Reading a nanobody interface one substitution at a time: an antibiotic biosynthesis monooxygenase as target

The target is an antibiotic biosynthesis monooxygenase from a Chloroflexota bacterium, and the binder is a nanobody, numbered sequentially along its chain.

Target sequence: METVAIVLSVGEDRVDEFEQGFREHELPVWQDLSGRGVLVRASLSRLAITFQRTPDATEYLVIAVFADSEGHHQHDSHPGFQAWNTLADAYQVREPLAFGGETILRVDA

Starting nanobody: QVQLVESGGGLVQAGGSLRLSCAASGAGSNFSVMTWFRQAPGKEREFVAAVGKILGTTTYLPSVKGRFTISRDNAKNTVYLQMSSLKPEDTAVYYCGGTQGYLFELPSHINYWGQGTQVTVSS

Backbone model:
């Protein structure tokens, strides 16, 4: 099991377009991979806890948990993600910050 | 189909310089991150440098920082590695890599690889 976390930084004037595009393009990718047992869970959250920087961007946290260490490859190569990633370039004000690692402890509600 | 083609490797004396190039082509080659890795004989492939598409943000292996410079020309879909102050321990096959996602520091993160180009640094 592998957890991937990503911080996305979106221009303030593009927030609505980004969220709509994520719902239209990336959410179906998550649903497909979940149905195939590749993706255990995923979420997109608006970051609110540590907003110390200049407020010219809205930041998001993506959490994705994959069943094994190959799941992010299956996500990254998915045609729906590739199309979304190309569109999303226009909304982002910096490269995403990405982190990944083995899930060694887990609790589910 | 995605292709990555490296060039610019060769034999150089310690303290010398080389410039590696890697041209990307094909559908799906608009990589989020372009990278260089290297593999010395008997060792695993290790991360050397990365450059992002949006701002050109760079990340370096600490042992090459200040000596190597990665850059990217999005119009040519090409990544470069300018290597200076080369040392014998820099001897390796250098591989260009591209990511379709945002993870890049492990070989398992790389979606496509070039064929590799040999760099040999003599003492």
């Amino acid at each position: 099991m592998e957890t991937v976390a990503i911080v996305l930084s979106v221009g303030e004037d593009r927030v609505d377009e980004f969220e709509q595009g994520f719902r239209e393009h990336e959410l179906p990718v998550w649903q497909d991979l979940s149905g195939r047992g590749v993706l255990v869970r995923a979420s997109l959250s608006r970051l609110a806890i540590t907003f110390q920087r200049t407020p010219d961007a809205t930041e998001y946290l993506v959490i994705a948990v994959f069943a094994d260490s190959e799941g992010h490859h299956q996500h990254d190569s998915h045609p729906g993600f590739q199309a979304w990633n190309t569109l999303a370039d226009a909304y982002q004000v910096r490269e995403p910050l990405a982190f990944g690692g083995e899930t060694i402890l887990r609790v589910d509600a | 189909q995605v292709q990555l083609v490296e060039s610019g490797g060769g034999l150089v004396q310690a303290g010398g310089s080389l410039r590696l190039s890697c041209a990307a082509s094909g559908a799906g080659s608009n990589f989020s991150v372009m990278t260089w890795f290297r593999q010395a004989p008997g060792k695993e492939r290790e991360f050397v440098a990365a450059v992002g598409k949006i701002l050109g943000t760079t990340t370096y292996l600490p042992s090459v920082k200040g000596r190597f410079t990665i850059s990217r020309d999005n119009a040519k879909n090409t990544v470069y590695l300018q290597m200076s102050s080369l040392k014998p321990e820099d001897t390796a096959v250098y591989y260009c890599g591209g990511t379709q996602g945002y993870l890049f520091e492990l070989p398992s993160h790389i979606n496509y690889w070039g064929q590799g180009t040999q760099v040999t640094v003599s003492s």

The complexes and the binding outcomes below are all computed from models of target and binder; none has been measured.

1. The first mutant carries I54L, I110V and N111H. In CDR2, I54 packs against the target's Q92, R94 and E95, and its backbone hydrogen-bonds to E95. In CDR3, I110 and N111 make only slight contact with the target's helix around H73. Predicted affinity rises, and this mutant becomes the best design so far. L54 keeps the backbone bond and now packs on D89 and E95, while H111 gains real contact with H73 and D76. V110 still contributes little. Histidine's larger ring, which can carry positive charge beside acidic D76, may help, but the three substitutions are not separated.

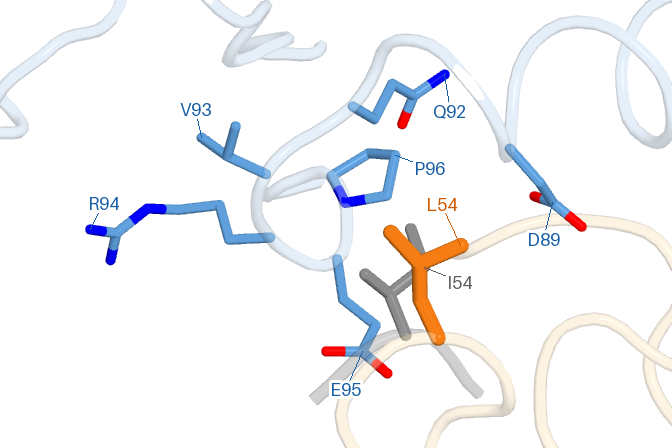
Close-up of I54L, with the old side chain gray, the new one orange and target residues including D89, R94 and E95 blue. Each close-up shows one of several predicted models, with close polar atoms joined by dashes; the text goes by what most predictions agree on, which may be fewer bonds.

2. Next come L54F, S108T and H109I. L54 packs on the target's D89 and E95; in CDR3, S108 only grazes H73, and H109 rests against H72. The combination is predicted to be strongly damaging, so the best design so far stays in place. The mutant's pose is too uncertain to read new contacts from. One possible factor is that isoleucine gives up histidine's polarity beside H72, though the bulkier F54 could equally be at fault.

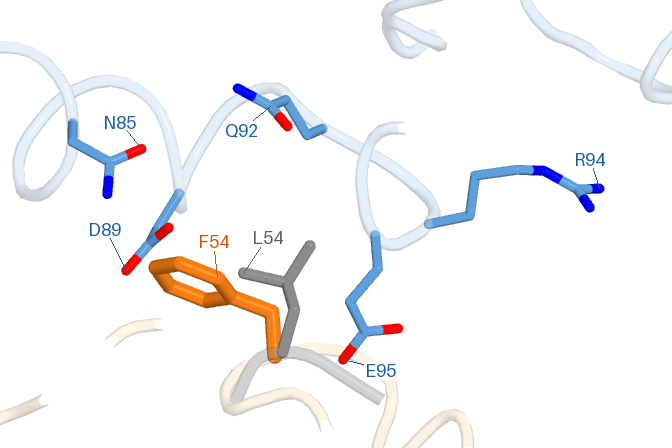
Close-up of L54F laid onto the earlier design's pose, near the target's D89, Q92, R94 and E95.

3. This mutant changes two CDR3 neighbors, Y102S and L103E. Y102 hydrogen-bonds to the target's N85 and packs on N85 and P96. L103 sits on a largely greasy patch formed by V4, A98 and F99, with H72 alongside. Predicted binding is greatly reduced, and the substitutions are dropped. No reliable pose shows what replaces the old contacts. The likely reason is a mismatch in character: serine is much smaller than tyrosine, and glutamate puts a charge where the target offers mainly nonpolar surface.

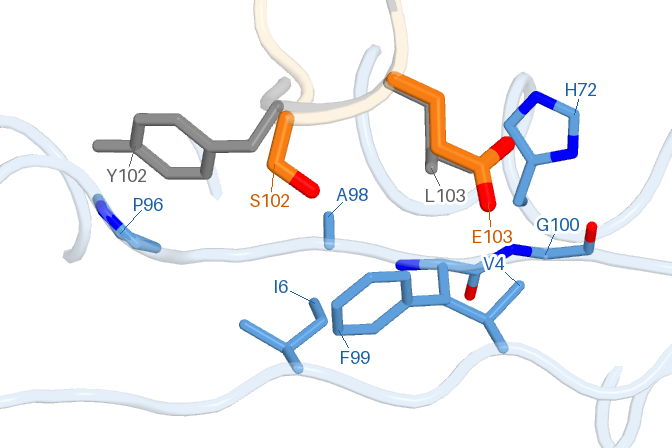
Close-up of Y102S and L103E laid onto the earlier design's pose, near the target's V4, P96, A98 and F99.

4. Here G28S in CDR1 joins L54S and G56I in CDR2. G28 lightly touches the target's Q82, L54 packs on D89 and E95, and the backbone of G56 hydrogen-bonds to E95. The mutant is predicted to impair binding severely, and the best design so far is unchanged. Its contacts cannot be read with confidence. Serine is smaller and more polar than leucine, so lost packing at position 54 is a plausible contributor; the bulk added at G56 is another.

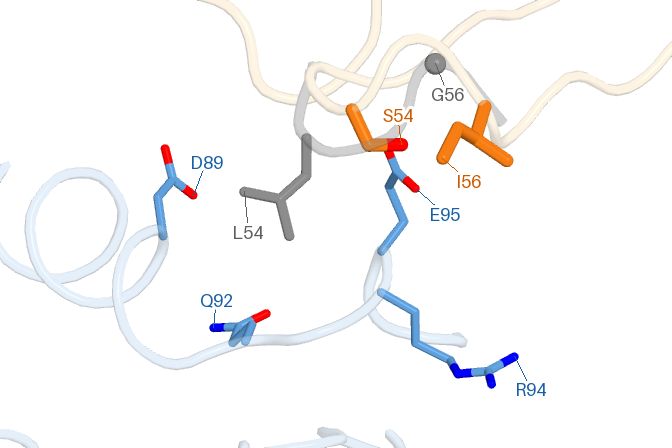
Close-up of L54S and G56I laid onto the earlier design's pose, near the target's D89, Q92, R94 and E95.

5. The fifth mutant combines L54I and H111N, restoring the starting residues at both positions. L54 packs on the target's D89 and E95, and H111 on H73 and D76. Predicted affinity falls, so leucine and histidine are kept. I54 returns to Q92, R94 and E95 with its backbone bond intact, whereas N111 makes only passing contact with H73, D76 and S77. The smaller asparagine probably gives up useful contact, although the shift at position 54 may also matter.

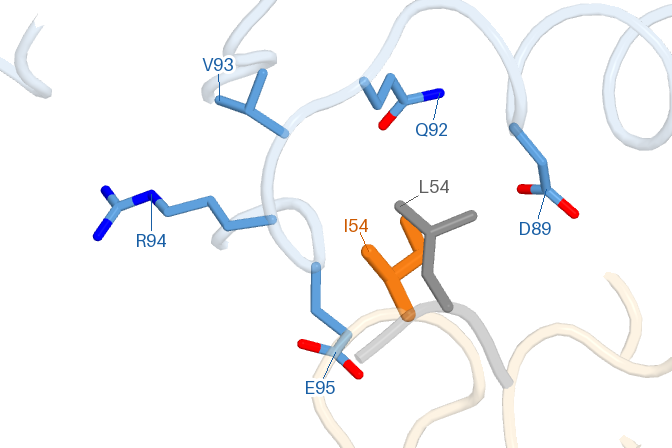
Close-up of L54I, near the target's D89, Q92, R94 and E95.

6. G52F in CDR2 is paired with Y102N in CDR3. G52 barely meets the target's E95, while Y102 bonds to N85 and packs on N85 and P96. Predicted binding is essentially unchanged, and the mutant is not carried forward. F52 now packs on E95, as does the binder's T57, but N102 keeps only P96, and the backbones of K53 and L54 lose their bonds to E95. The gains and losses may roughly cancel, with the large F52 making up for the smaller N102.

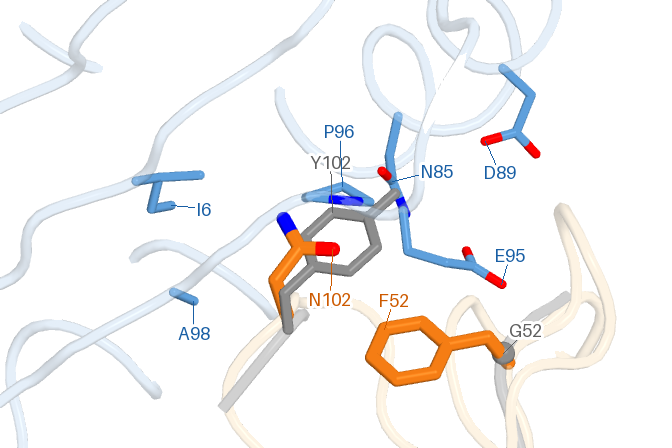
Close-up of G52F and Y102N, near the target's N85, D89, E95 and P96.

7. Three substitutions arrive together: S32L, G56M and Y102D. S32 in CDR1 and Y102 in CDR3 both hydrogen-bond to the target's N85, and G56 offers its backbone to E95. Predicted affinity falls sharply, and the best design so far stands. The new contacts are not reliably modeled. Leucine cannot make a side-chain hydrogen bond and aspartate lacks tyrosine's aromatic ring, so weaker engagement around N85 and P96 is a reasonable inference, but G56M could also contribute.

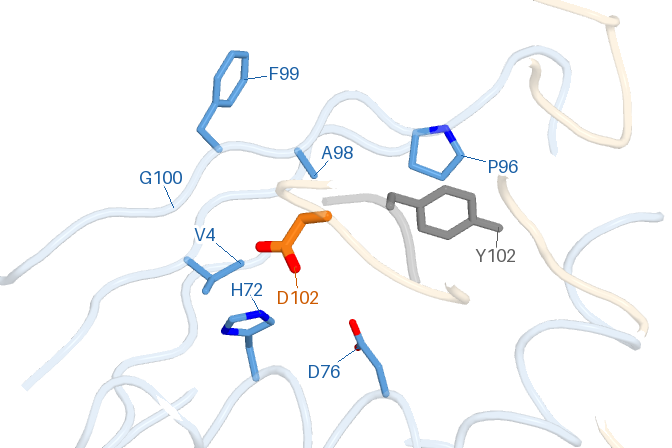
Close-up of Y102D laid onto the earlier design's pose, near the target's V4, H72, P96 and F99.

8. G28W, K53T and Y102H span all three CDRs. G28 brushes the target's Q82; K53 forms a salt bridge with D89 and a backbone bond to E95; Y102 bonds to N85 and packs on N85 and P96. The mutant is predicted to weaken binding, and it is set aside. Its pose is uncertain, but one loss is clear from charge alone: threonine cannot form a salt bridge with D89. How much of the decline this explains is unknown.

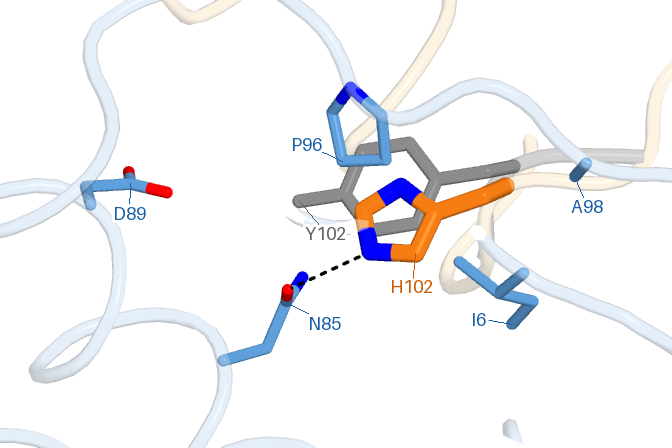
Close-up of Y102H, near the target's N85, D89, P96 and A98.

9. L54V is tested with Y102Q. L54 packs on the target's D89 and E95, and Y102 bonds to N85 while packing on N85 and P96. The pair is predicted to be highly damaging, leaving the best design so far as it was. No dependable contacts are available for the mutant. Valine is smaller than leucine and glutamine has no aromatic ring, so both sites may lose packing; the trial cannot say which matters more.

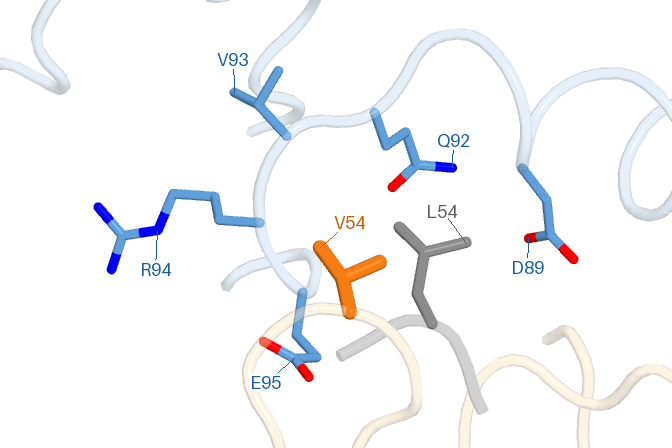
Close-up of L54V, near the target's D89, Q92, R94 and E95.

10. This mutant pairs L55K in CDR2 with T99V in CDR3. L55 packs on the target's R94, and its backbone bonds to E95; T99 has no steady contact with the target. Predicted binding is improved, and both substitutions are carried forward. K55 keeps the backbone bond and packs on V93 and R94, while the binder's Q100 gains contact with S77, and G56 loses its backbone bond. Lysine's positive charge probably suits the neighborhood of acidic E95, though T99V is not tested separately.

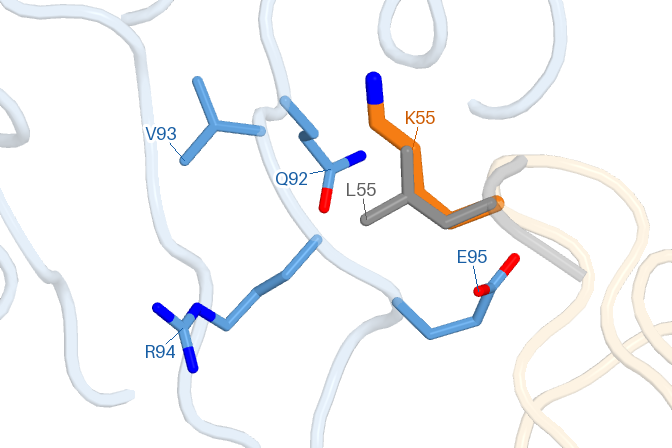
Close-up of L55K, near the target's Q92, V93, R94 and E95.

11. N30K and S32K alter CDR1, and L54N alters CDR2. N30 lightly touches the target's Q82 and T86, S32 bonds to N85, and L54 now packs on D89, Q92, R94 and E95. Predicted affinity drops steeply, and none of the three is kept. The mutant's pose is not trustworthy enough to describe. Asparagine is more polar than leucine and a poorer fit for packing, which may be part of the problem, but the two added lysines remain possible causes.

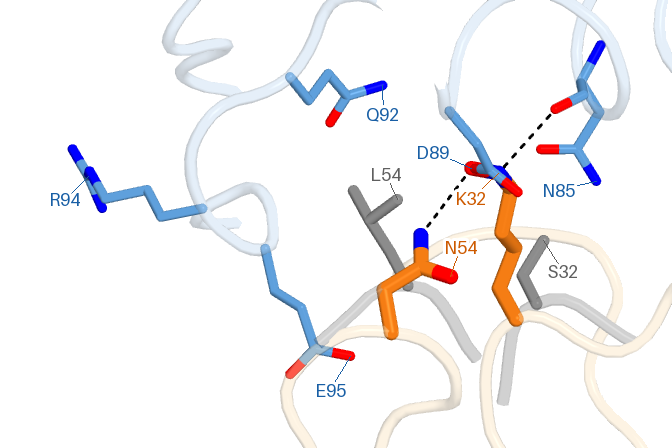
Close-up of S32K and L54N, near the target's N85, D89, R94 and E95.

12. K55M is combined with L103F. K55 packs on the target's V93 and R94 with a backbone bond to E95, and L103 covers V4, H72, A98 and F99. The mutant is predicted to reduce affinity, so lysine and leucine stay. M55 retains the backbone bond and packs on R94 and E95; F103 keeps its predecessor's contacts and adds I6. The contacts alone do not explain the decline. Loss of lysine's charge near E95 is one candidate.

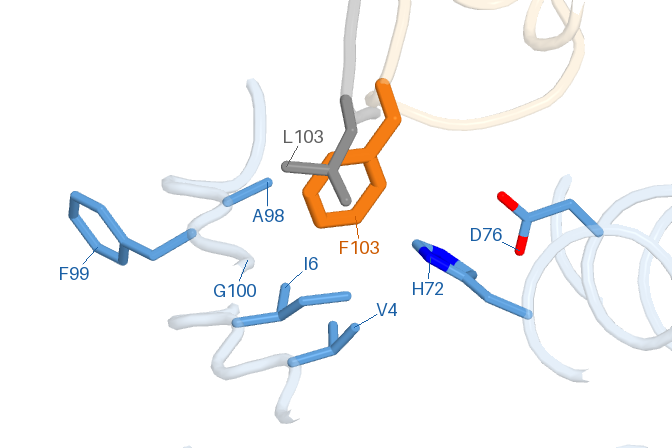
Close-up of L103F, near the target's V4, I6, H72, A98 and F99.

13. K55D comes with Q100G. K55 packs on the target's V93 and R94, while Q100 packs on S77 and Q82 and makes a backbone bond to Q82. Predicted binding is much weaker, and the mutant is rejected. D55 still hydrogen-bonds to E95, but its negative charge sits near another negative charge. G100 has only slight contact with D76, F81 and N85. Charge repulsion at E95 is a likely contributor, alongside the loss of glutamine's side chain.

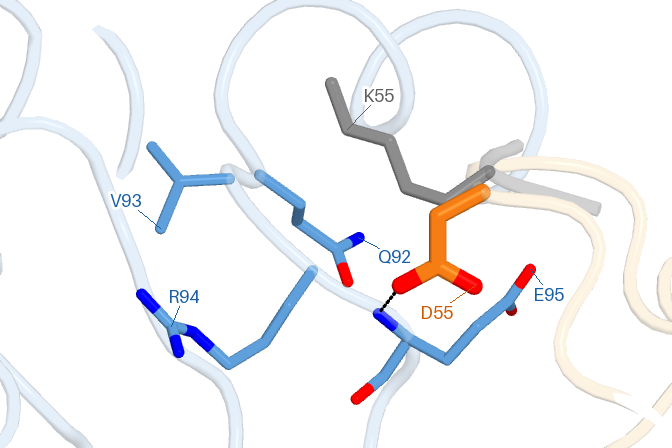
Close-up of K55D, near the target's Q92, V93, R94 and E95.

14. G101L and Y102N are adjacent in CDR3. G101 grazes the target's D76 and F81, and Y102 hydrogen-bonds to N85 and packs on P96. The pair is predicted to be very damaging, and the best design so far is retained. The pose is too unsure to show new contacts. Because Y102N appeared earlier in a mutant with unchanged predicted binding, the bulk of L101 is a natural suspect, but the different partners prevent a firm assignment.

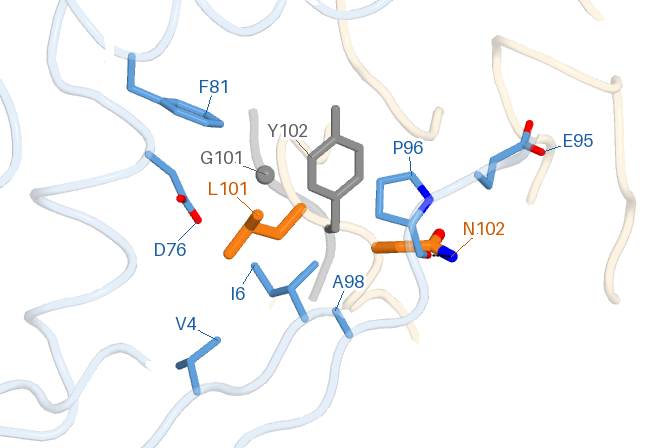
Close-up of G101L and Y102N, near the target's D76, F81, P96 and A98.

15. L54K is joined by L103M. L54 packs on the target's D89, Q92, R94 and E95, and L103 on V4, H72, A98 and F99. The mutant is predicted to impair binding badly, and it goes no further. K54 bonds to the backbones of D89 and Q92 and keeps its own backbone bond to E95, but packs only on Q92. M103 exchanges A98 for G100. New hydrogen bonds evidently do not rescue the design; reduced packing at position 54 may outweigh them.

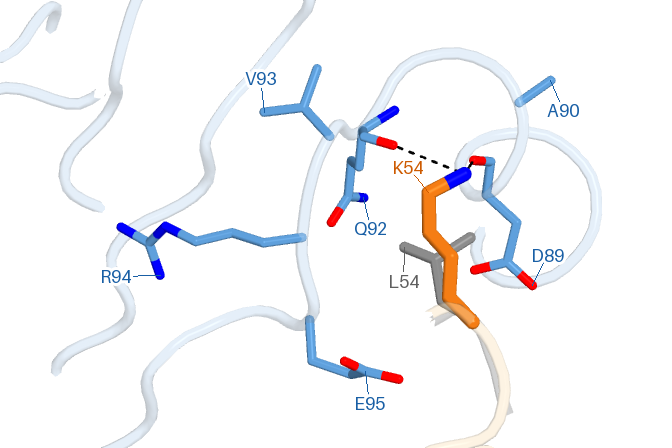
Close-up of L54K, near the target's D89, Q92, R94 and E95.

16. The last mutant has G52M in CDR2 and H109D in CDR3. G52 barely reaches the target's E95, and H109 makes slight contact with H72 and H73. The pair is predicted to be advantageous, and it becomes the best design so far. M52 packs on E95, and D109 hydrogen-bonds to H72. The binder's H111 also gains a bond to the backbone of H73 and contact with S77. An acidic side chain plausibly suits this histidine pair, though G52M may share the benefit.

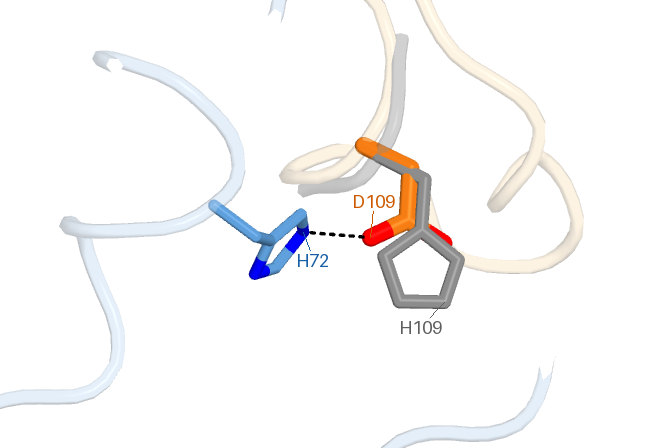
Close-up of H109D, near the target's H72.

The mutant from trial 16 is the overall best. It carries G52M, I54L, L55K, T99V, H109D, I110V and N111H, and its predicted affinity is far higher than the starting design's, with moderate confidence in the modeled interface.

Final nanobody: QVQLVESGGGLVQAGGSLRLSCAASGAGSNFSVMTWFRQAPGKEREFVAAVMKLKGTTTYLPSVKGRFTISRDNAKNTVYLQMSSLKPEDTAVYYCGGVQGYLFELPSDVHYWGQGTQVTVSS

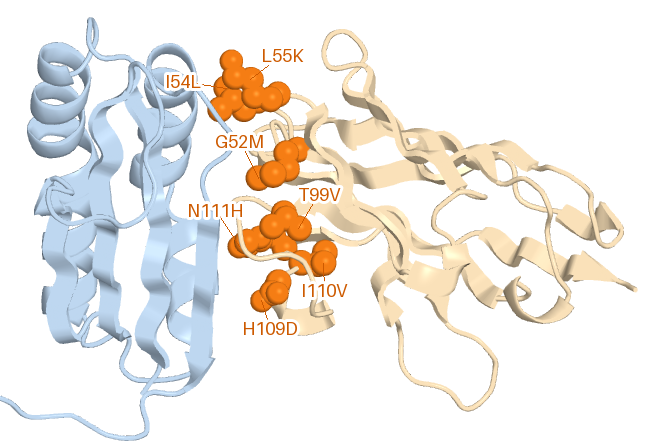
The whole final complex, with the target pale blue, the binder pale orange and the side chains that differ from the start shown as orange spheres.

What this target wants from a binder, according to the predictions, is a CDR2 that suits the acidic D89 and E95 and a CDR3 that combines greasy and polar contacts. At position 54, leucine is favored: every mutant replacing it fares worse, whether with a larger, smaller or more polar residue, though always alongside other substitutions. Position 55 favors lysine over leucine, methionine or aspartate, and K53 offers a salt bridge to D89 worth keeping. Position 52 seems to accept a larger side chain that packs on E95.

In CDR3, L103 suits the patch of V4, A98 and F99; glutamate, phenylalanine and methionine there all appear in weaker mutants. Y102 is a sound choice beside N85 and P96, although asparagine was once tolerated together with G52F. Aspartate at 109 and histidine at 111 suit the region around H72 and H73. In CDR1, S32 is best left able to bond to N85. The predictions advise against acidic side chains near E95, charge against the greasy patch, and bulk at G56 or G101, with the caution that no substitution here was tested alone.